An arginine juts from a helix beside two phenylalanines on the target, a DUF7320 domain-containing protein from Tegunavirus, placing a positive charge at the edge of a hydrophobic patch.

Target: MITNKTFTEAEFESKVKEFAQEFVNRLTPENPGVQASLIKQGPNTMVLITRLANGTSETCIFTLAPDGLVETIMEY

Starting nanobody: QVQLQESGGGLVQAGGSLRLSCAASGSTSGFFFLTWYRQAPGKQREWVATMRVRGRISYASSVEGRFTLSRDNAKNTVYLQMNSLKPEDTAVYYCNLYVQFDDYWGQGTQVTVSS

Computed backbone of the complex, before any changes:
């Protein structure tokens, strides 16, 4: 998934933090006790890991490209 | 850049059925969540059902077994089939699309269930 808008490094970090909060909030109704970690792997990469109560995890990887577009990859 | 249009609301007797539609225009192939909410007058908005990016679907306990969420990719439309309707299901139903750091709302469609 790739954005159609460009972001600075500061905007990217802020938007990923907002996204992570909302993503967890939307998981919670069916998955009470979901836990999340947001990990910064450099200025252009952030990783959201969610752990569901059943022990499975999901990963979203956010990458800020040099042109300011953001790619998001979801892994299960 | 995404516009949502709900339709299919109306007046129905208790025990009846309705099918709501949420049609999206624009680039929606990459949504994270498509969600139905409802709001009755004087009440807080209530979560109803959610479809995730890979088709996983979840329901609020109050509607589970009665409501079914489905997708028609060719029409870029998501449906909420509502069976065994009760007066307490009376509300304005909204669809919401959460995409790439943004969310989009439809205008809502009224569902009224008479006893």
């Amino acid at each position: 998934m790739i954005t159609n808008k460009t972001f600075t490094e500061a905007e990217f970090e802020s938007k990923v933090k907002e996204f992570a909060q909302e993503f967890v909030n939307r998981l919670t109704p069916e998955n009470p006790g979901v836990q999340a970690s947001l990990i910064k792997q450099g200025p252009n990469t952030m990783v959201l890991i969610t752990r569901l109560a059943n022990g499975t995890s999901e990963t979203c990887i956010f990458t800020l490209a040099p042109d300011g577009l953001v790619e998001t990859i979801m892994e299960y | 850049q995404v516009q949502l249009q709900e339709s299919g609301g109306g007046l129905v007797q208790a025990g009846g059925s309705l099918r709501l539609s949420c049609a999206a225009s624009g680039s929606t192939s990459g949504f994270f969540f498509l969600t139905w909410y409802r709001q009755a007058p004087g009440k807080q908005r209530e979560w109803v059902a959610t479809m995730r990016v890979r088709g996983r679907i979840s329901y609020a306990s109050s509607v589970e077994g009665r409501f079914t969420l489905s997708r028609d990719n060719a029409k870029n439309t998501v449906y909420l089939q509502m069976n065994s309707l009760k007066p307490e299901d009376t509300a304005v139903y909204y669809c919401n699309l959460y995409v790439q750091f943004d969310d989009y709302w439809g205008q809502g469609t009224q569902v009224t269930v008479s006893s």

That arginine is R26. Numbering runs sequentially along each chain, and every replacement is in the binder. Each mutant is made from the working design, the best so far. The structures and the direction of each binding change come from computation, with no measurement to confirm them.

## Mutant 1

Problem: Binder S58 and N96 hydrogen-bond to target E30 and R26, respectively, while Y98 rests on target F19, E22 and R26. What happens to predicted binding with S58E+N96D+Y98D?

Solution: It likely goes down. No reliable pose emerges; lost aromatic packing or repulsion from target glutamates could be responsible.

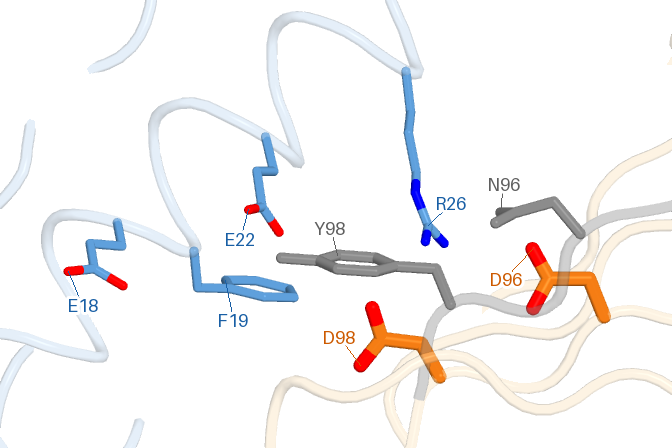
Y98D and N96D near target F19, E22 and R26, with old side chains gray, new ones orange and target residues blue. Here and below, any dashes link polar atoms that lie close in one sampled model; some don't hold up in repeat predictions, and the text doesn't count them.

## Mutant 2

Problem: Binder S58 meets target E30, and F101 nestles among target F7, V16, F19, F62 and V70. Is S58K+F101V expected to bind worse?

Solution: Yes, worse. The pose is uncertain, but valine may underfill this hydrophobic pocket.

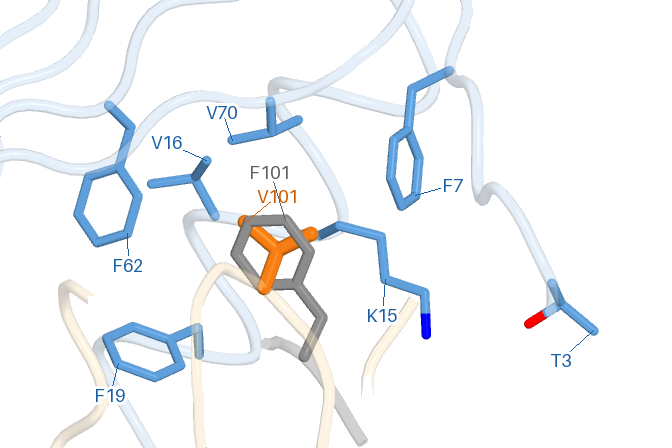
F101V amid target F7, V16, F19, F62 and V70.

## Mutant 3

Problem: Binder F33 lies against target F23 and R26, and F101 occupies the pocket. Is F33V+F101L predicted to bind more strongly than the working design?

Solution: No, more weakly, with no dependable pose. Both replacements stay hydrophobic, suggesting that size or ring shape matters at one position or both.

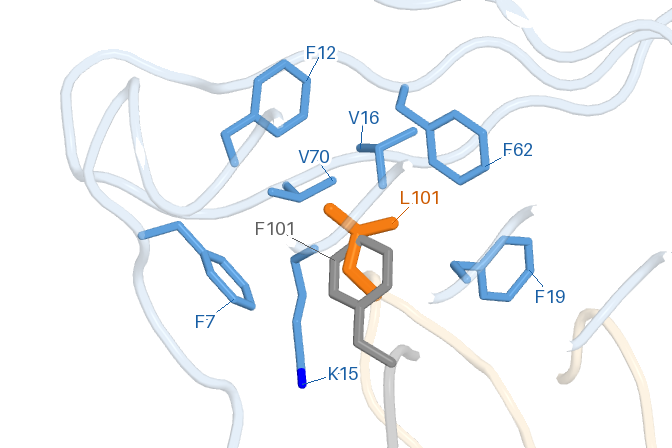
F101L amid target F7, F12, F19 and F62.

## Mutant 4

Problem: Binder F32 covers target M1, F19, F23, T72 and M74; binder R54 touches target Y76, and D103 pairs with target R26. How does predicted binding respond to F32H+R54G+D103S?

Solution: It likely stays put, so the start is retained. The pose shifts and the R26 salt bridge disappears, perhaps offset by H32 hydrogen-bonding to target T72.

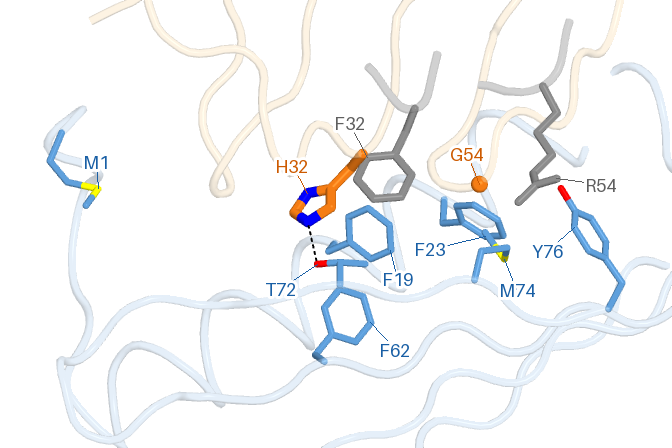
F32H and R54G near target F19, T72 and Y76.

## Mutant 5

Problem: Binder F32 and Y98 share target F19, while R54 leans on target Y76. Is F32M+R54K+Y98R expected to bind worse?

Solution: No, about equally, and it is not kept. M32 preserves most packing, and K54 bonds to the target's M74 backbone. R98 pairs with target E22 but approaches positive R26, so gains and penalties may cancel.

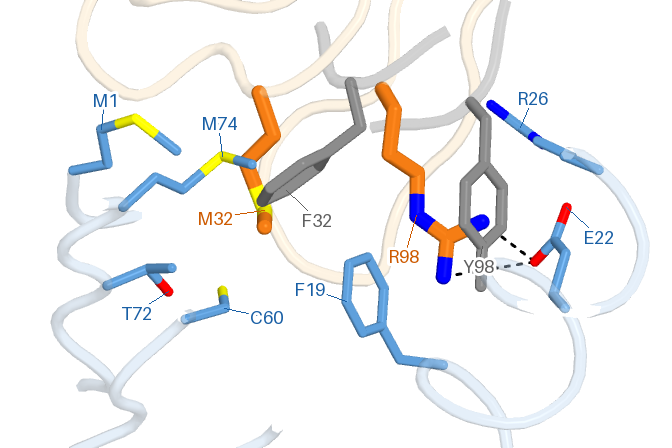
F32M and Y98R near target F19, E22, R26 and M74.

## Mutant 6

Problem: Binder F32 covers the hydrophobic patch, S58 bonds to target E30, and D103 pairs with target R26. Is F32Y+S58Y+D103N a stronger predicted binder?

Solution: Yes, stronger, and it becomes the working design. In a shifted pose, Y32 keeps most contacts, Y58 reaches target L27 and L52, and N103 hydrogen-bonds to R26. The added leucine packing may help, though no replacement is isolated.

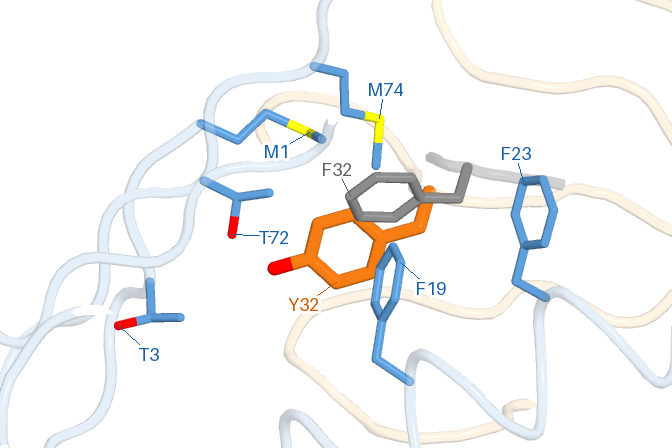
F32Y near target M1, F19, T72 and M74.

## Mutant 7

Problem: In CDR2, R52 lies on target F23 and forms a salt bridge with target E58. What happens to predicted binding with R52Q?

Solution: It likely goes down. Glutamine still touches F23 but offers E58 only a hydrogen bond, probably a poor trade. Binder Q100 also loses bonds to target N4 and K5.

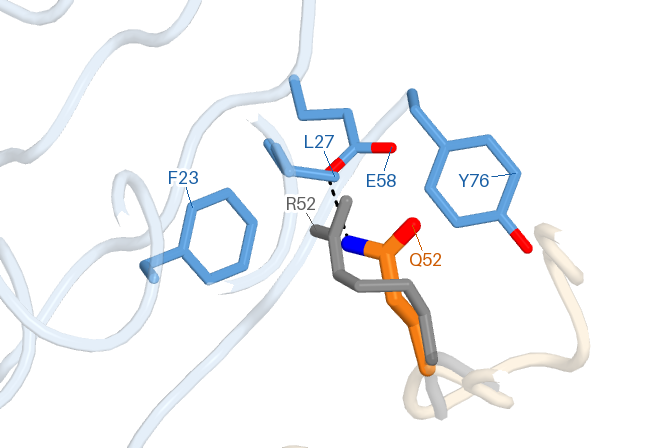
R52Q near target F23 and E58.

## Mutant 8

Problem: Binder T35 hydrogen-bonds to target R26, T50 grazes it, and D102 pairs with target K5. Is T35V+T50V+D102Y expected to bind worse?

Solution: Yes, far worse, without a trustworthy pose. Valine lacks threonine's hydroxyl and tyrosine lacks aspartate's charge, so lost polar pairing is plausible.

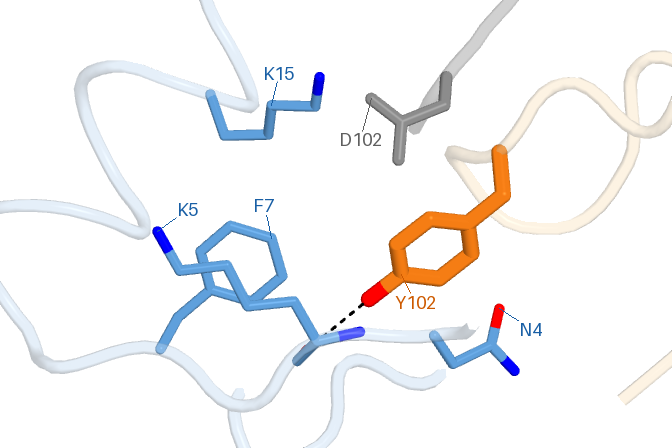
D102Y near target N4, K5, F7 and K15.

## Mutant 9

Problem: Binder Y32 and Y98 both press against target F19. Is Y32S+Y98T a stronger predicted binder?

Solution: No, much weaker. No pose is convincing, but two small polar side chains would probably leave the hydrophobic patch poorly covered.

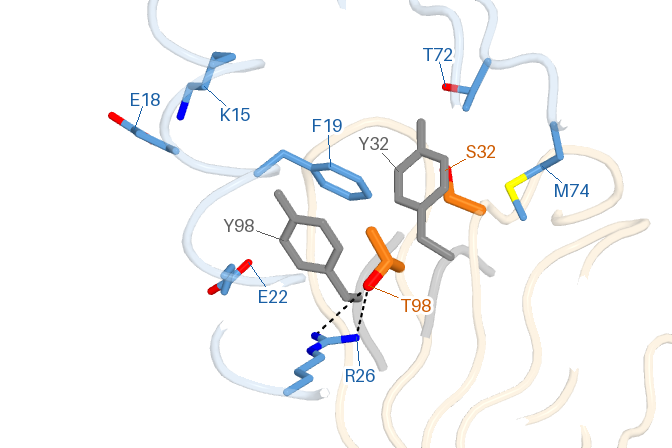
Y32S and Y98T near target F19, E22 and M74.

## Mutant 10

Problem: Binder R52 contacts target F23 and E58, while G55 has no lasting partner. What does R52I+G55S do to predicted binding?

Solution: It likely goes up, and both replacements carry forward. I52 rests on F23, while S55 hydrogen-bonds to E58 and touches target Y76. Dividing the hydrophobic and polar jobs may compensate for the lost salt bridge as glutamine alone could not.

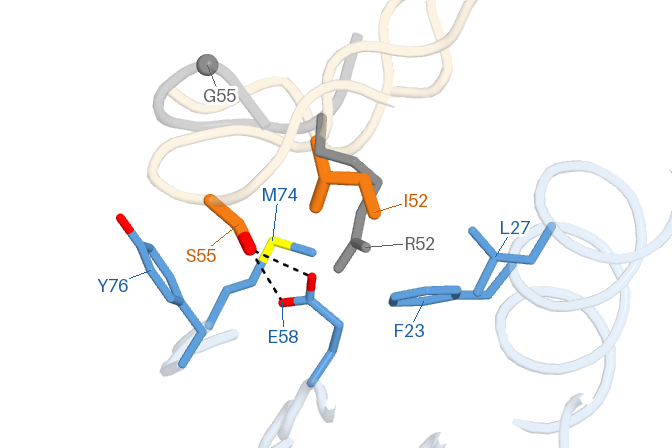
R52I and G55S near target F23, E58 and Y76.

## Mutant 11

Problem: Binder Y32 contacts target M1, F19, T72 and M74, and S55 bonds to target E58. Is Y32R+S55G expected to bind worse?

Solution: Yes, far worse, and the pose is unresolved. Charge in the hydrophobic patch, loss of the serine's bond, or both may explain it.

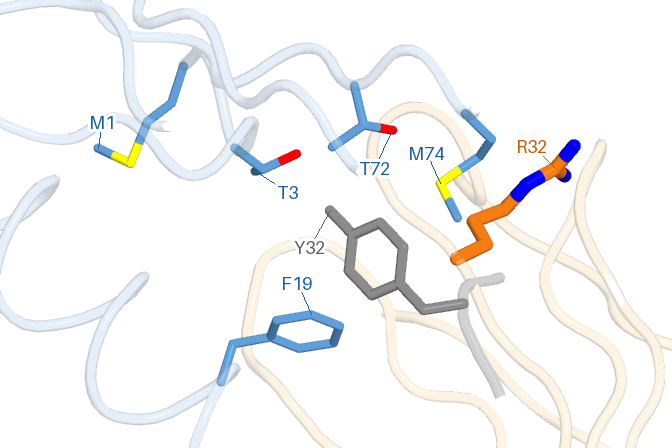
Y32R near target M1, F19, T72 and M74.

## Mutant 12

Problem: In CDR1, F31 only brushes target M1. Is F31I a stronger predicted binder than the working design?

Solution: Yes, stronger, and it is kept. Isoleucine is just as marginal at M1, so the contacts do not explain the gain.

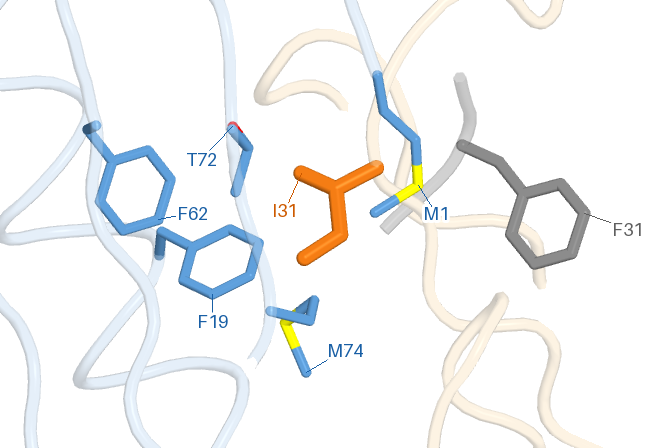
F31I near target M1, with the old binder overlaid on the new pose.

## Mutant 13

Problem: Binder G30 hardly reaches target M1 and I2. What happens to predicted binding with G30S?

Solution: It likely rises sharply, and S30 joins the working design. Serine hydrogen-bonds to the target backbone at I2 and T3, and binder S29 gains a bond to target N4, probably fastening CDR1 to the target's N-terminus.

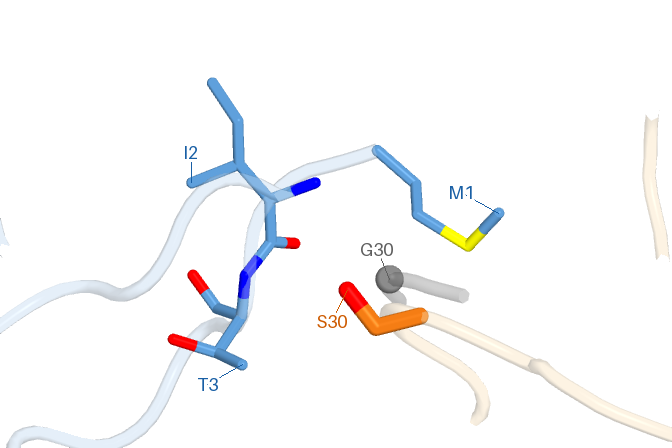
G30S beside target M1, I2 and T3.

## Mutant 14

Problem: Binder T35 hydrogen-bonds to target R26. Is T35E expected to bind worse?

Solution: Yes, far worse, despite a new salt bridge with R26. Binder S29 and S30 lose bonds to target N4 and I2, suggesting that the longer side chain disturbs CDR1.

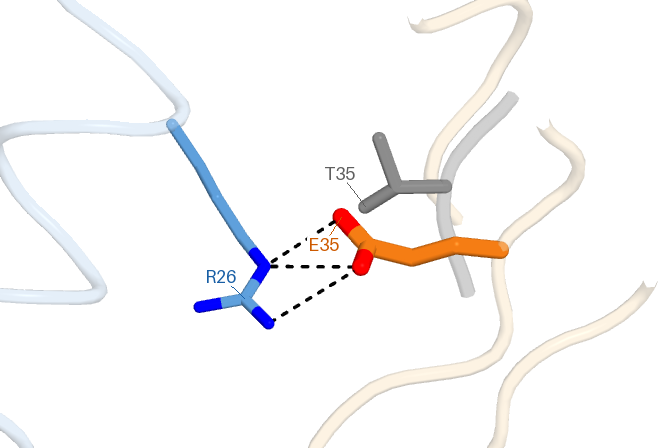
T35E beside target R26.

## Mutant 15

Problem: Binder T35 offers target R26 a hydroxyl on a short side chain. Is T35A a stronger predicted binder?

Solution: No, much weaker. Alanine scarcely reaches R26 and loses the hydrogen bond. Together with T35E, this suggests that the position needs both compactness and polarity.

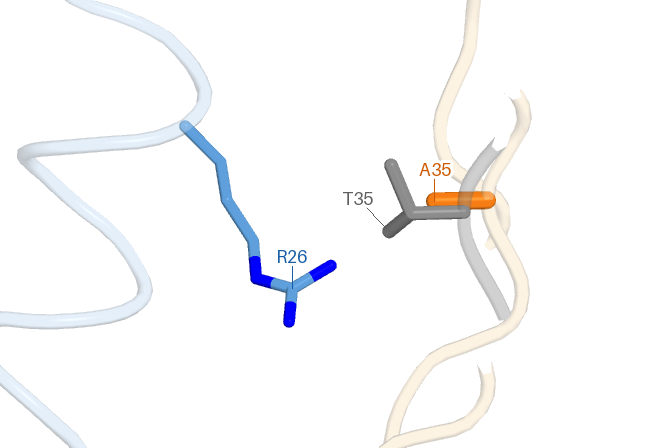
T35A beside target R26.

## Mutant 16

Problem: Binder S55 bonds to target E58 and touches target Y76. How does predicted binding respond to S55R?

Solution: It likely falls steeply. Arginine gains a salt bridge with E58 and a bond to the target's E75 backbone, but binder S29 loses target N4 and I52 loses target M74. Accommodating its bulk may cost more than it gains.

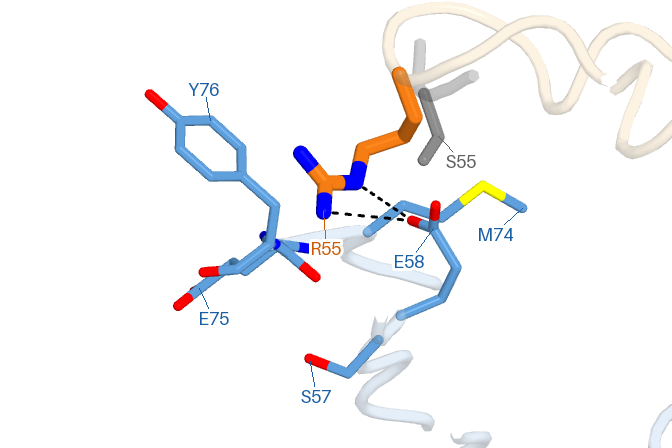
S55R near target E58, M74, E75 and Y76.

## Mutant 17

Problem: Binder I31 grazes target M1, Y32 covers the hydrophobic patch, and R56 engages target E58 and the S57 backbone. Is I31V+Y32L+R56K expected to bind worse?

Solution: Yes, far worse. V31 has no stable contact, L32 misses target M1 and M74, and K56 loses the salt bridge and backbone bond. Any of these losses could contribute.

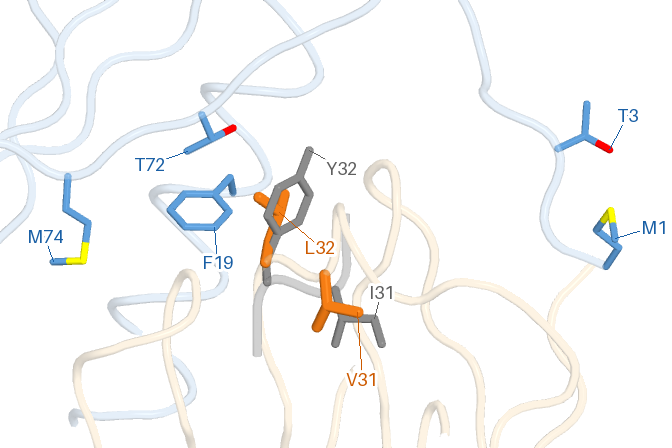
Y32L and I31V near target M1, F19 and M74.

## Mutant 18

Problem: Binder Y58 lies against target L27 and hydrogen-bonds to target E58. Is Y58Q a stronger predicted binder?

Solution: No, much weaker. Glutamine bonds to target N31 instead, which apparently cannot replace tyrosine's combination of packing and hydrogen bonding.

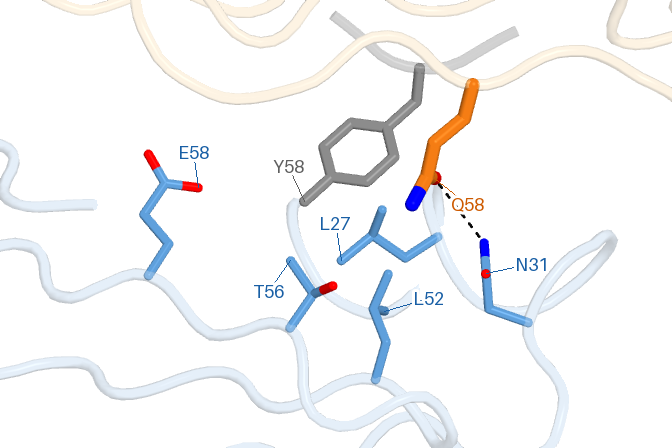
Y58Q near target L27, N31 and E58.

## What the predictions favor

The best design is mutant 13, carrying G30S+F31I+F32Y+R52I+G55S+S58Y+D103N. Its interface is confidently modelled, and it is predicted to bind far better than the start.

Final nanobody: QVQLQESGGGLVQAGGSLRLSCAASGSTSSIYFLTWYRQAPGKQREWVATMIVRSRIYYASSVEGRFTLSRDNAKNTVYLQMNSLKPEDTAVYYCNLYVQFDNYWGQGTQVTVSS

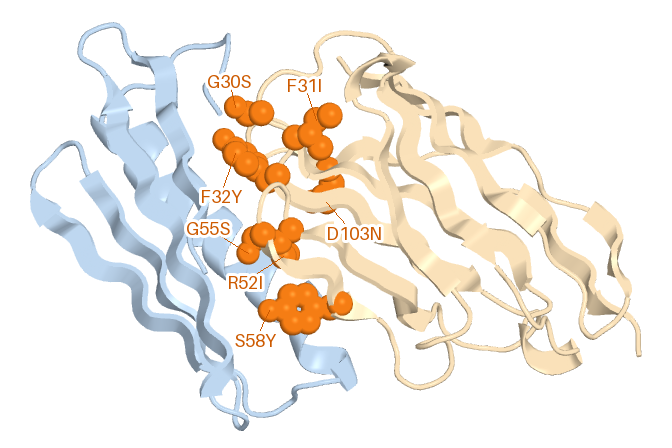
The final complex, with the target pale blue, the binder pale orange and side chains that differ from the start as orange spheres.

The predictions favor an aromatic core: binder Y32, F33 and Y98 around target F19, with F101 filling the pocket. These positions change only in combinations, so their individual needs are less certain; histidine or methionine at 32 and arginine at 98 appear tolerable.

Around that core, they favor small hydroxyl side chains: binder S30 for the target's N-terminal backbone, T35 for target R26, and S55 for target E58, accompanied by hydrophobic I52 on target F23. Tyrosine suits binder position 58, as does isoleucine at 31, while binder R56 and D102 supply salt bridges to target E58 and K5.

They disfavor shrinking the core to small side chains, removing those hydroxyls, and putting long charged residues at binder positions 35 or 55, where a new salt bridge comes with lost contacts elsewhere.